Student: The target is the tryptophan synthase alpha chain, with this sequence: MTTRIDRRMAKLKTEGRPALVTYFMGGDPDYDTSLSIMKALPGAGSDIIELGMPFSDPMADGPAIQAAGLRALKGGQTLVKTLKMASEFRAGDNETPIVLMGYYNPIYIYGVDRFLKDALASGIDGLIVVDLPPEMDEELCIPALKAGINFIRLATPTTDDKRLPKVLQNTSGFVYYVSMTGITGSALADTGKVAAAVNRIKGHTDLPVCVGFGVKTAEQARVIGANADGVVVGTAIVNAVANVLGPKGEKTADPAEAVATLVSGLAQGVRSARLAAAE

The starting minibinder is: MSELKKMLLDYLKKFGIELSDEDIEKTYEKLLKYSGVTADMSQEEKEIYFEQAILRWLFENFH

Tutor: Every structure here, and every gain, loss or lack of change, is computed rather than measured.

Student: What happens with glycine in place of the binder's Asn61?

Tutor: The variant ranks far lower, with no reliable placement on the target. Asn61 only grazes the target loop from Ala60 to Pro63, so its contacts explain little. Glycine's flexibility may instead unsettle the binder's third helix. The starting sequence remains the working design.

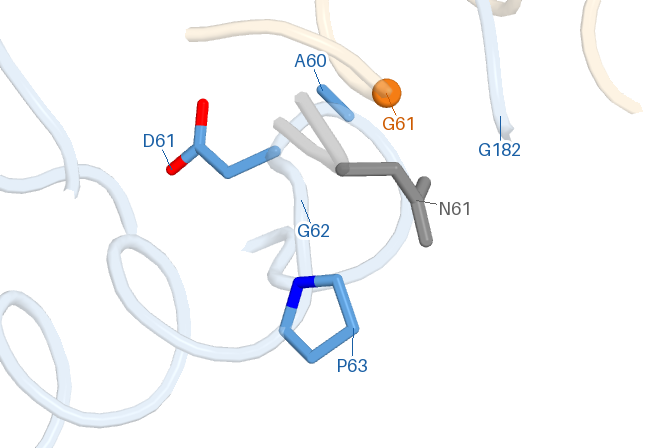
Glycine in place of Asn61 near target Ala60, Asp61, Gly62 and Pro63, with the old side chain gray, the new orange and the target blue. Only one of the repeated predictions is pictured each time, with dashes for its possible hydrogen bonds; the description keeps to bonds found in a majority of the models.

Student: And histidine in place of Tyr34, in the second helix?

Tutor: Predicted binding is essentially unchanged, so Tyr34 stays. Tyrosine lies against target Pro58 and Met59 and hydrogen-bonds to the Pro58 backbone. Histidine keeps only the Met59 contact, suggesting that the hydrogen bond is dispensable.

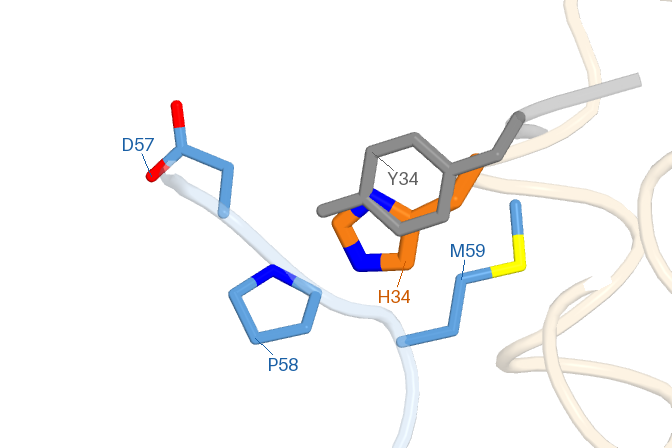
Histidine in place of Tyr34, with target Asp57, Pro58 and Met59.

Student: What about methionine in place of Leu58, in the third helix?

Tutor: It is predicted to be harmless, but offers no gain and is not kept. Both hydrophobic side chains just brush target Phe213, so little changes there.

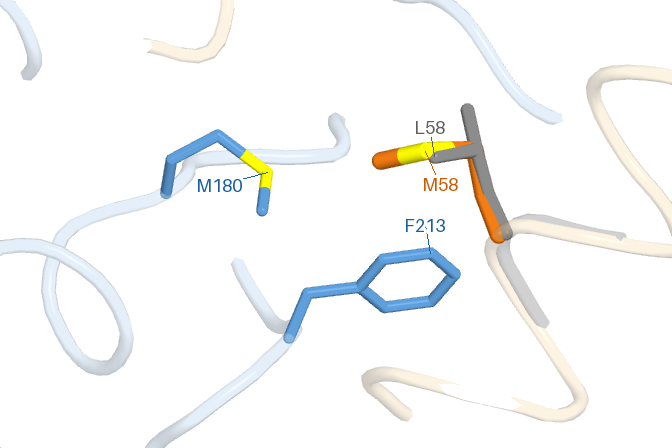
Methionine in place of Leu58, with target Met180 and Phe213.

Student: Suppose we put arginine in place of Glu51 and glutamate in place of Leu55.

Tutor: That pair ranks far worse, yields no trustworthy complex and is dropped. Glu51 sits near target Thr158 and Arg163, where another arginine could be repelled. Leu55 lightly touches target Val130 and Thr156, where a charge might be poorly solvated. Either mutation could be responsible.

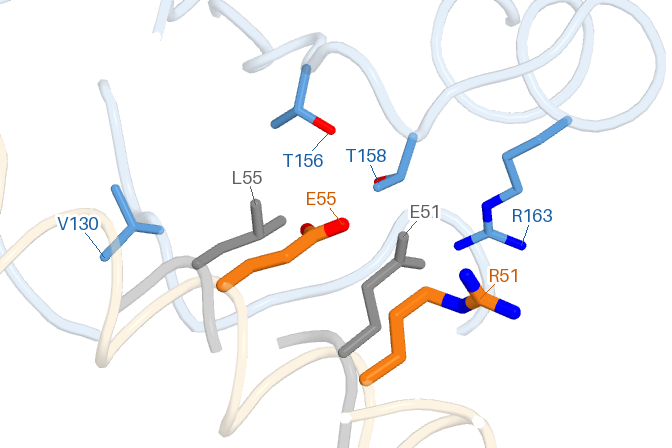
Arginine in place of Glu51 and glutamate in place of Leu55, with target Val130, Thr156, Thr158 and Arg163.

Student: How does serine in place of Lys30 fare?

Tutor: It ranks about the same, and Lys30 stays. From the second helix, lysine rests on target Met59 and forms a salt bridge with target Asp61, while serine hardly reaches Met59. That bridge may be worth little, or a new one between binder Glu51 and target Arg163 may compensate.

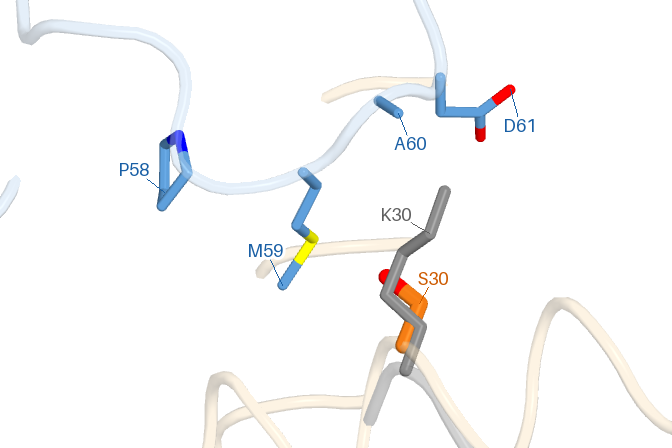
Serine in place of Lys30, with target Pro58, Met59, Ala60 and Asp61.

Student: What about lysine in place of Gln52, with glycine in place of Phe59?

Tutor: Predicted binding is greatly reduced, with no dependable pose, so neither is kept. Gln52 lies along target Asp131, Leu132 and Pro133. Phe59 fills a largely hydrophobic pocket of target Tyr23, Ile65, Met101, Tyr103 and Val130. Glycine would empty that pocket and could loosen the helix, though lysine may share the blame.

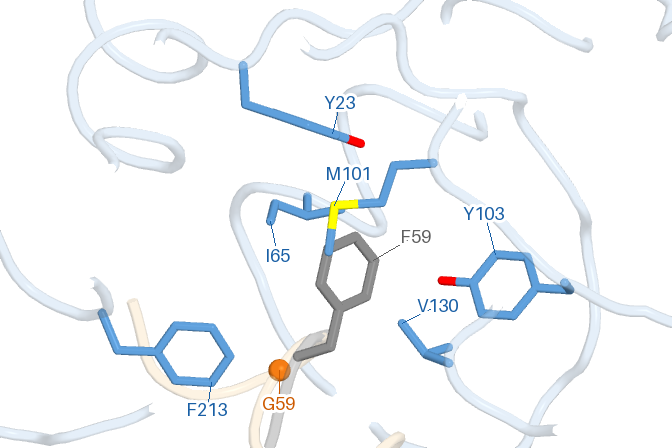
Glycine in place of Phe59, laid onto the earlier design's pose, with target Tyr23, Ile65, Met101, Tyr103, Val130 and Phe213.

Student: And glutamate in place of Ile48, with glycine in place of Leu58?

Tutor: This variant ranks much lower, cannot be placed with confidence and is set aside. Ile48, in the third helix, leans on target Pro133 and Glu135, so glutamate could bring like charges together. Leu58 has little target contact to lose, but glycine might destabilize the helix. The two effects cannot be separated.

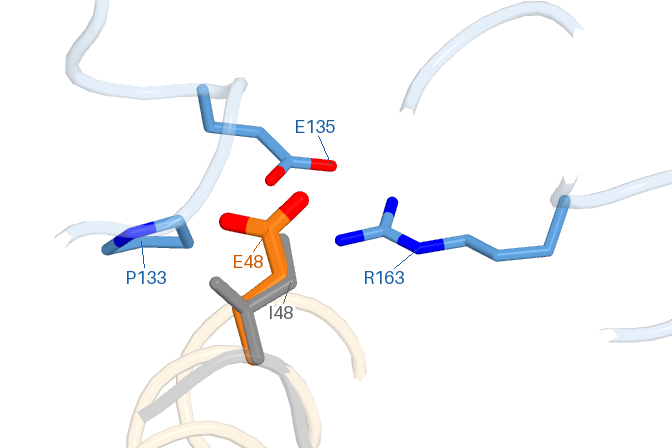
Glutamate in place of Ile48, laid onto the earlier design's pose, with target Pro133, Glu135 and Arg163.

Student: What does aspartate in place of Lys14 do in the first helix?

Tutor: The charge reversal is predicted to be harmless, though no better, so Lys14 stays. Lysine sits against target Pro157 and Thr158. Aspartate keeps the Pro157 contact and hydrogen-bonds to Thr158, while binder Tyr11 loses its bond to that threonine. The exchange may simply balance out.

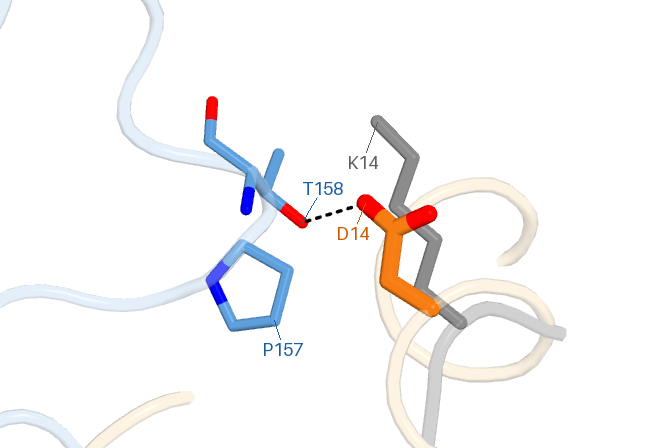
Aspartate in place of Lys14, with target Pro157 and Thr158.

Student: What about isoleucine in place of Leu55?

Tutor: The variant is predicted to bind more tightly and becomes the working design. Where leucine only skimmed target Val130 and Thr156, isoleucine nestles against target Leu154 and Thr156. Binder Glu51 also gains a hydrogen bond to target Thr158. Branching closer to the backbone seems to fit this patch better.

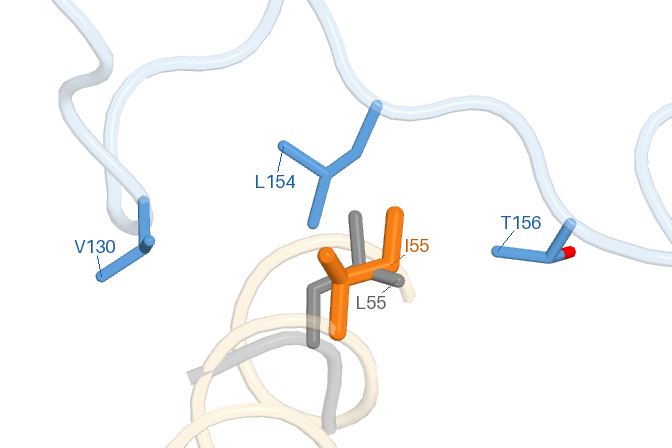
Isoleucine in place of Leu55, with target Val130, Leu154 and Thr156.

Student: And alanine in place of Leu31, together with methionine in place of Phe59?

Tutor: The pair ranks higher, and both mutations carry forward. In the second helix, alanine gives up most of leucine's contact with target Met59. The binder's new methionine keeps target Met101 and Val130, but trades Tyr23 and Ile65 for Leu154, Tyr176 and Phe213. A flexible hydrophobic chain may suit the pocket, although neither mutation can be credited alone.

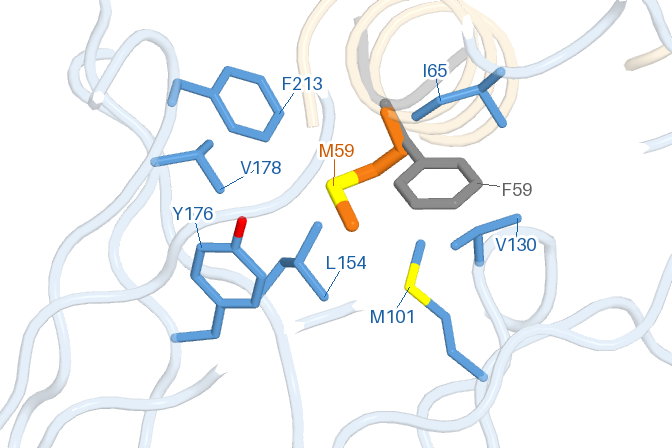
Methionine in place of Phe59, with target Ile65, Met101, Val130, Leu154, Tyr176, Val178 and Phe213.

Student: What happens with phenylalanine in place of His63, at the binder's C-terminus?

Tutor: Predicted binding is reduced, so His63 stays. Histidine tucks among target Tyr23, Ile65, Met101 and Tyr176, hydrogen-bonds to Glu50 and Tyr176, and makes backbone bonds with Gly234 and Thr235. Phenylalanine keeps much of the packing, but its backbone bonds to target Gly214 instead. Its ring cannot make histidine's hydrogen bonds, probably leaving polar groups in the pocket unsatisfied.

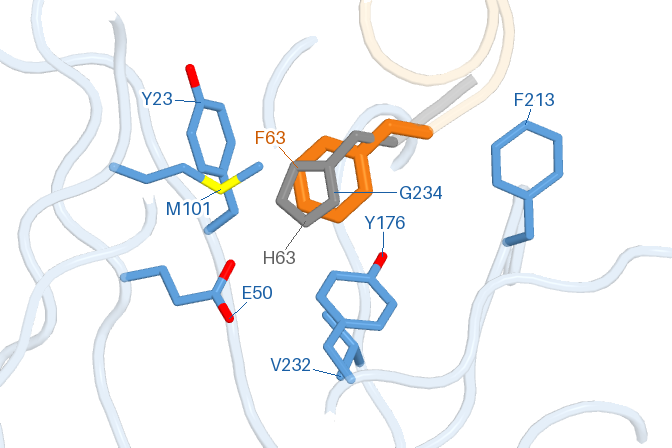
Phenylalanine in place of His63, with target Tyr23, Glu50, Met101, Tyr176, Phe213, Val232 and Gly234.

Student: And tyrosine in place of His63?

Tutor: It ranks far worse and is not adopted. Tyrosine does hydrogen-bond to target Glu50, but loses the bond to Tyr176 and the contact with Ile65. Binder Ile55 and Met59 also lose touch with target Leu154 and Met101, respectively. So the Glu50 bond is not enough, and the longer side chain may crowd the pocket.

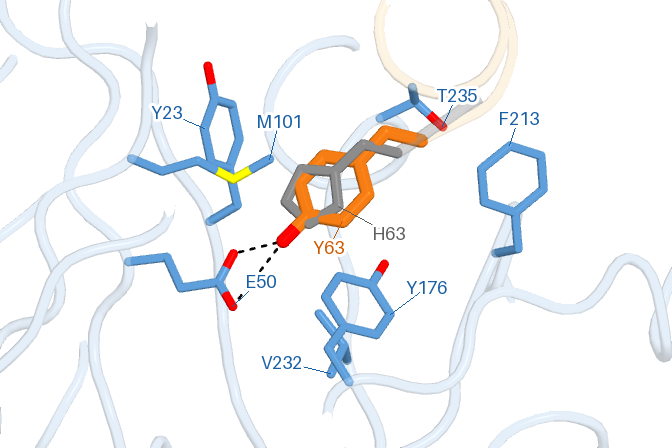
Tyrosine in place of His63, with target Tyr23, Glu50, Met101, Tyr176, Phe213, Val232 and Thr235.

Student: What about methionine in place of Arg56 and glutamine in place of Glu60?

Tutor: This variant is predicted to bind more weakly, so the working design stands. In the third helix, Arg56 forms a salt bridge with target Asp131 and bonds to the Asp57 backbone. Methionine still packs against target Met59 and Tyr103 but makes neither bond. Glu60 hydrogen-bonds to target Tyr103 and the backbone of Met59 and Ala60, and glutamine keeps only the Met59 bond. The thinner polar network probably costs, though each mutation's share is unknown.

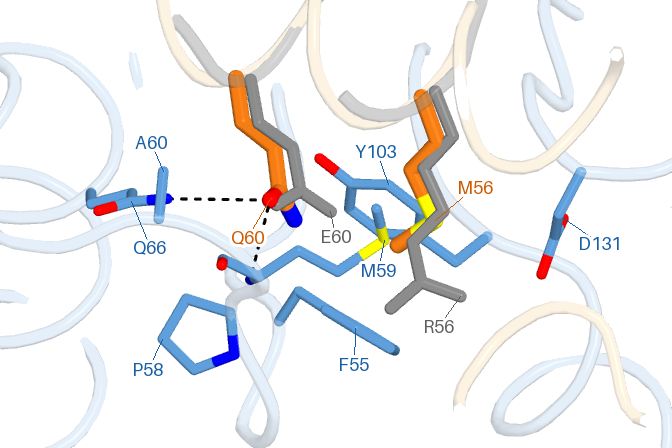
Methionine in place of Arg56 and glutamine in place of Glu60, with target Phe55, Pro58, Met59, Ala60, Tyr103 and Asp131.

Student: How does methionine in place of Phe15 do, in the first helix?

Tutor: It is predicted to be helpful and joins the working design. Phenylalanine touches target Thr156, Pro157, Val178, Met180 and Phe213, whereas methionine keeps only Pro157 and Val178. Those losses do not explain a gain. Binder Glu51 does form a salt bridge with target Arg163, so the slimmer side chain may let the binder settle differently.

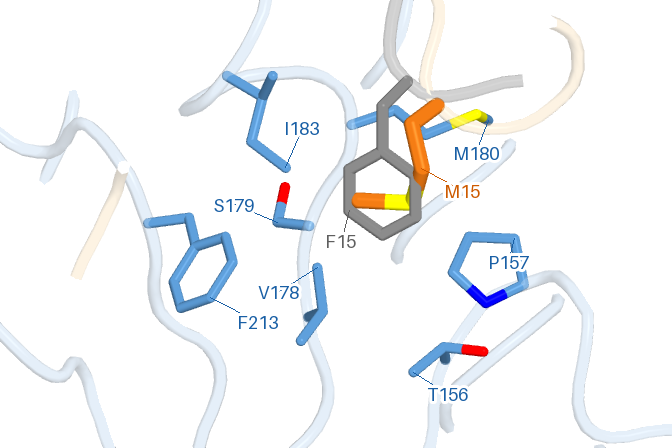
Methionine in place of Phe15, with target Thr156, Pro157, Val178, Met180 and Phe213.

Student: Suppose we combine arginine in place of Gln52 with phenylalanine in place of His63.

Tutor: The combination ranks far lower, and neither is retained. Arginine moves glutamine's hydrogen bond from the backbone of target Val130 to that of Asp131, and loses Leu132 while reaching Met136. Phenylalanine again lacks the bonds to target Glu50 and Tyr176. Both changes may contribute.

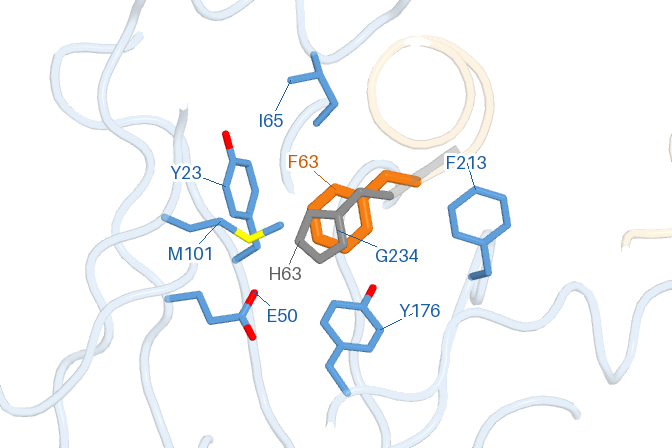
Phenylalanine in place of His63, with target Tyr23, Glu50, Ile65, Met101, Tyr176 and Gly234.

Student: And phenylalanine in place of Tyr11, with valine in place of Ile48?

Tutor: Predicted binding is about unchanged, so the working design stays. Phenylalanine still lies on target Thr156 and Thr158, minus tyrosine's hydrogen bond to Thr156. Valine covers target Pro133 and Glu135 as isoleucine does. Preserving the packing appears sufficient here.

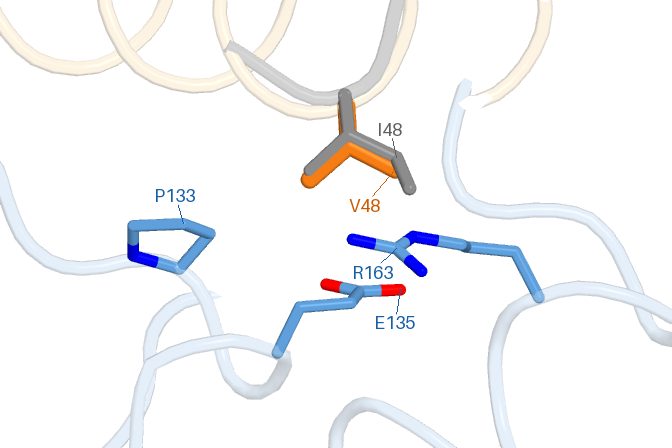
Valine in place of Ile48, with target Pro133, Glu135 and Arg163.

Student: What about phenylalanine in place of His63 alone, now that Met15 is present?

Tutor: It ranks worse, and histidine remains. The bonds to target Glu50 and Tyr176 disappear again, and binder Met59 loses contact with target Met101 and Phe213. The drop is smaller than with Arg52 included, suggesting that arginine adds its own penalty in that pair.

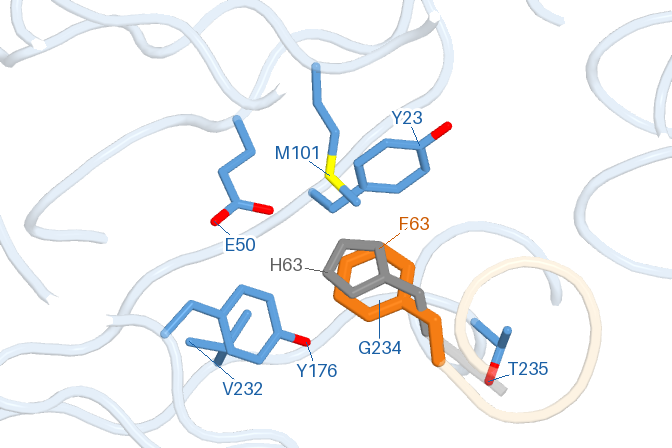
Phenylalanine in place of His63, with target Tyr23, Glu50, Met101, Tyr176, Val232, Gly234 and Thr235.

Student: Which design is best overall?

Tutor: The one carrying Met15, Ala31, Ile55 and Met59. It ranks far better than the start, with a confidently predicted interface. Its sequence is: MSELKKMLLDYLKKMGIELSDEDIEKTYEKALKYSGVTADMSQEEKEIYFEQAIIRWLMENFH

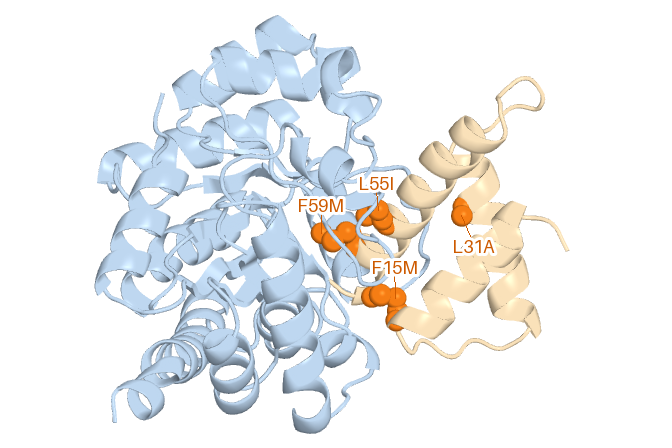
The whole final complex, with the target pale blue, the binder pale orange and the side chains that differ from the start as orange spheres.

Student: So what does this target want from a binder?

Tutor: The predictions favor an interface carried mainly by the binder's third helix and C-terminus. They prefer histidine at 63, bonded to target Glu50 and Tyr176, over larger aromatic rings. Hydrophobic side chains suit the neighboring surface: isoleucine at 55 against target Leu154 and Thr156, methionine at 59 (alongside Ala31) among target Met101, Val130 and Phe213, and methionine at 15 against target Pro157 and Val178. They also favor keeping the charged pair Arg56 and Glu60, which grips the target loop around Met59, and Gln52 along target Val130 to Pro133.

Binder positions 11, 14, 30, 34, 48 and 58 tolerate some substitution. The predictions argue against glycine in the third helix and, less certainly because these mutations come in pairs, against glutamate at 48 or 55 and positive charge at 51 or 52.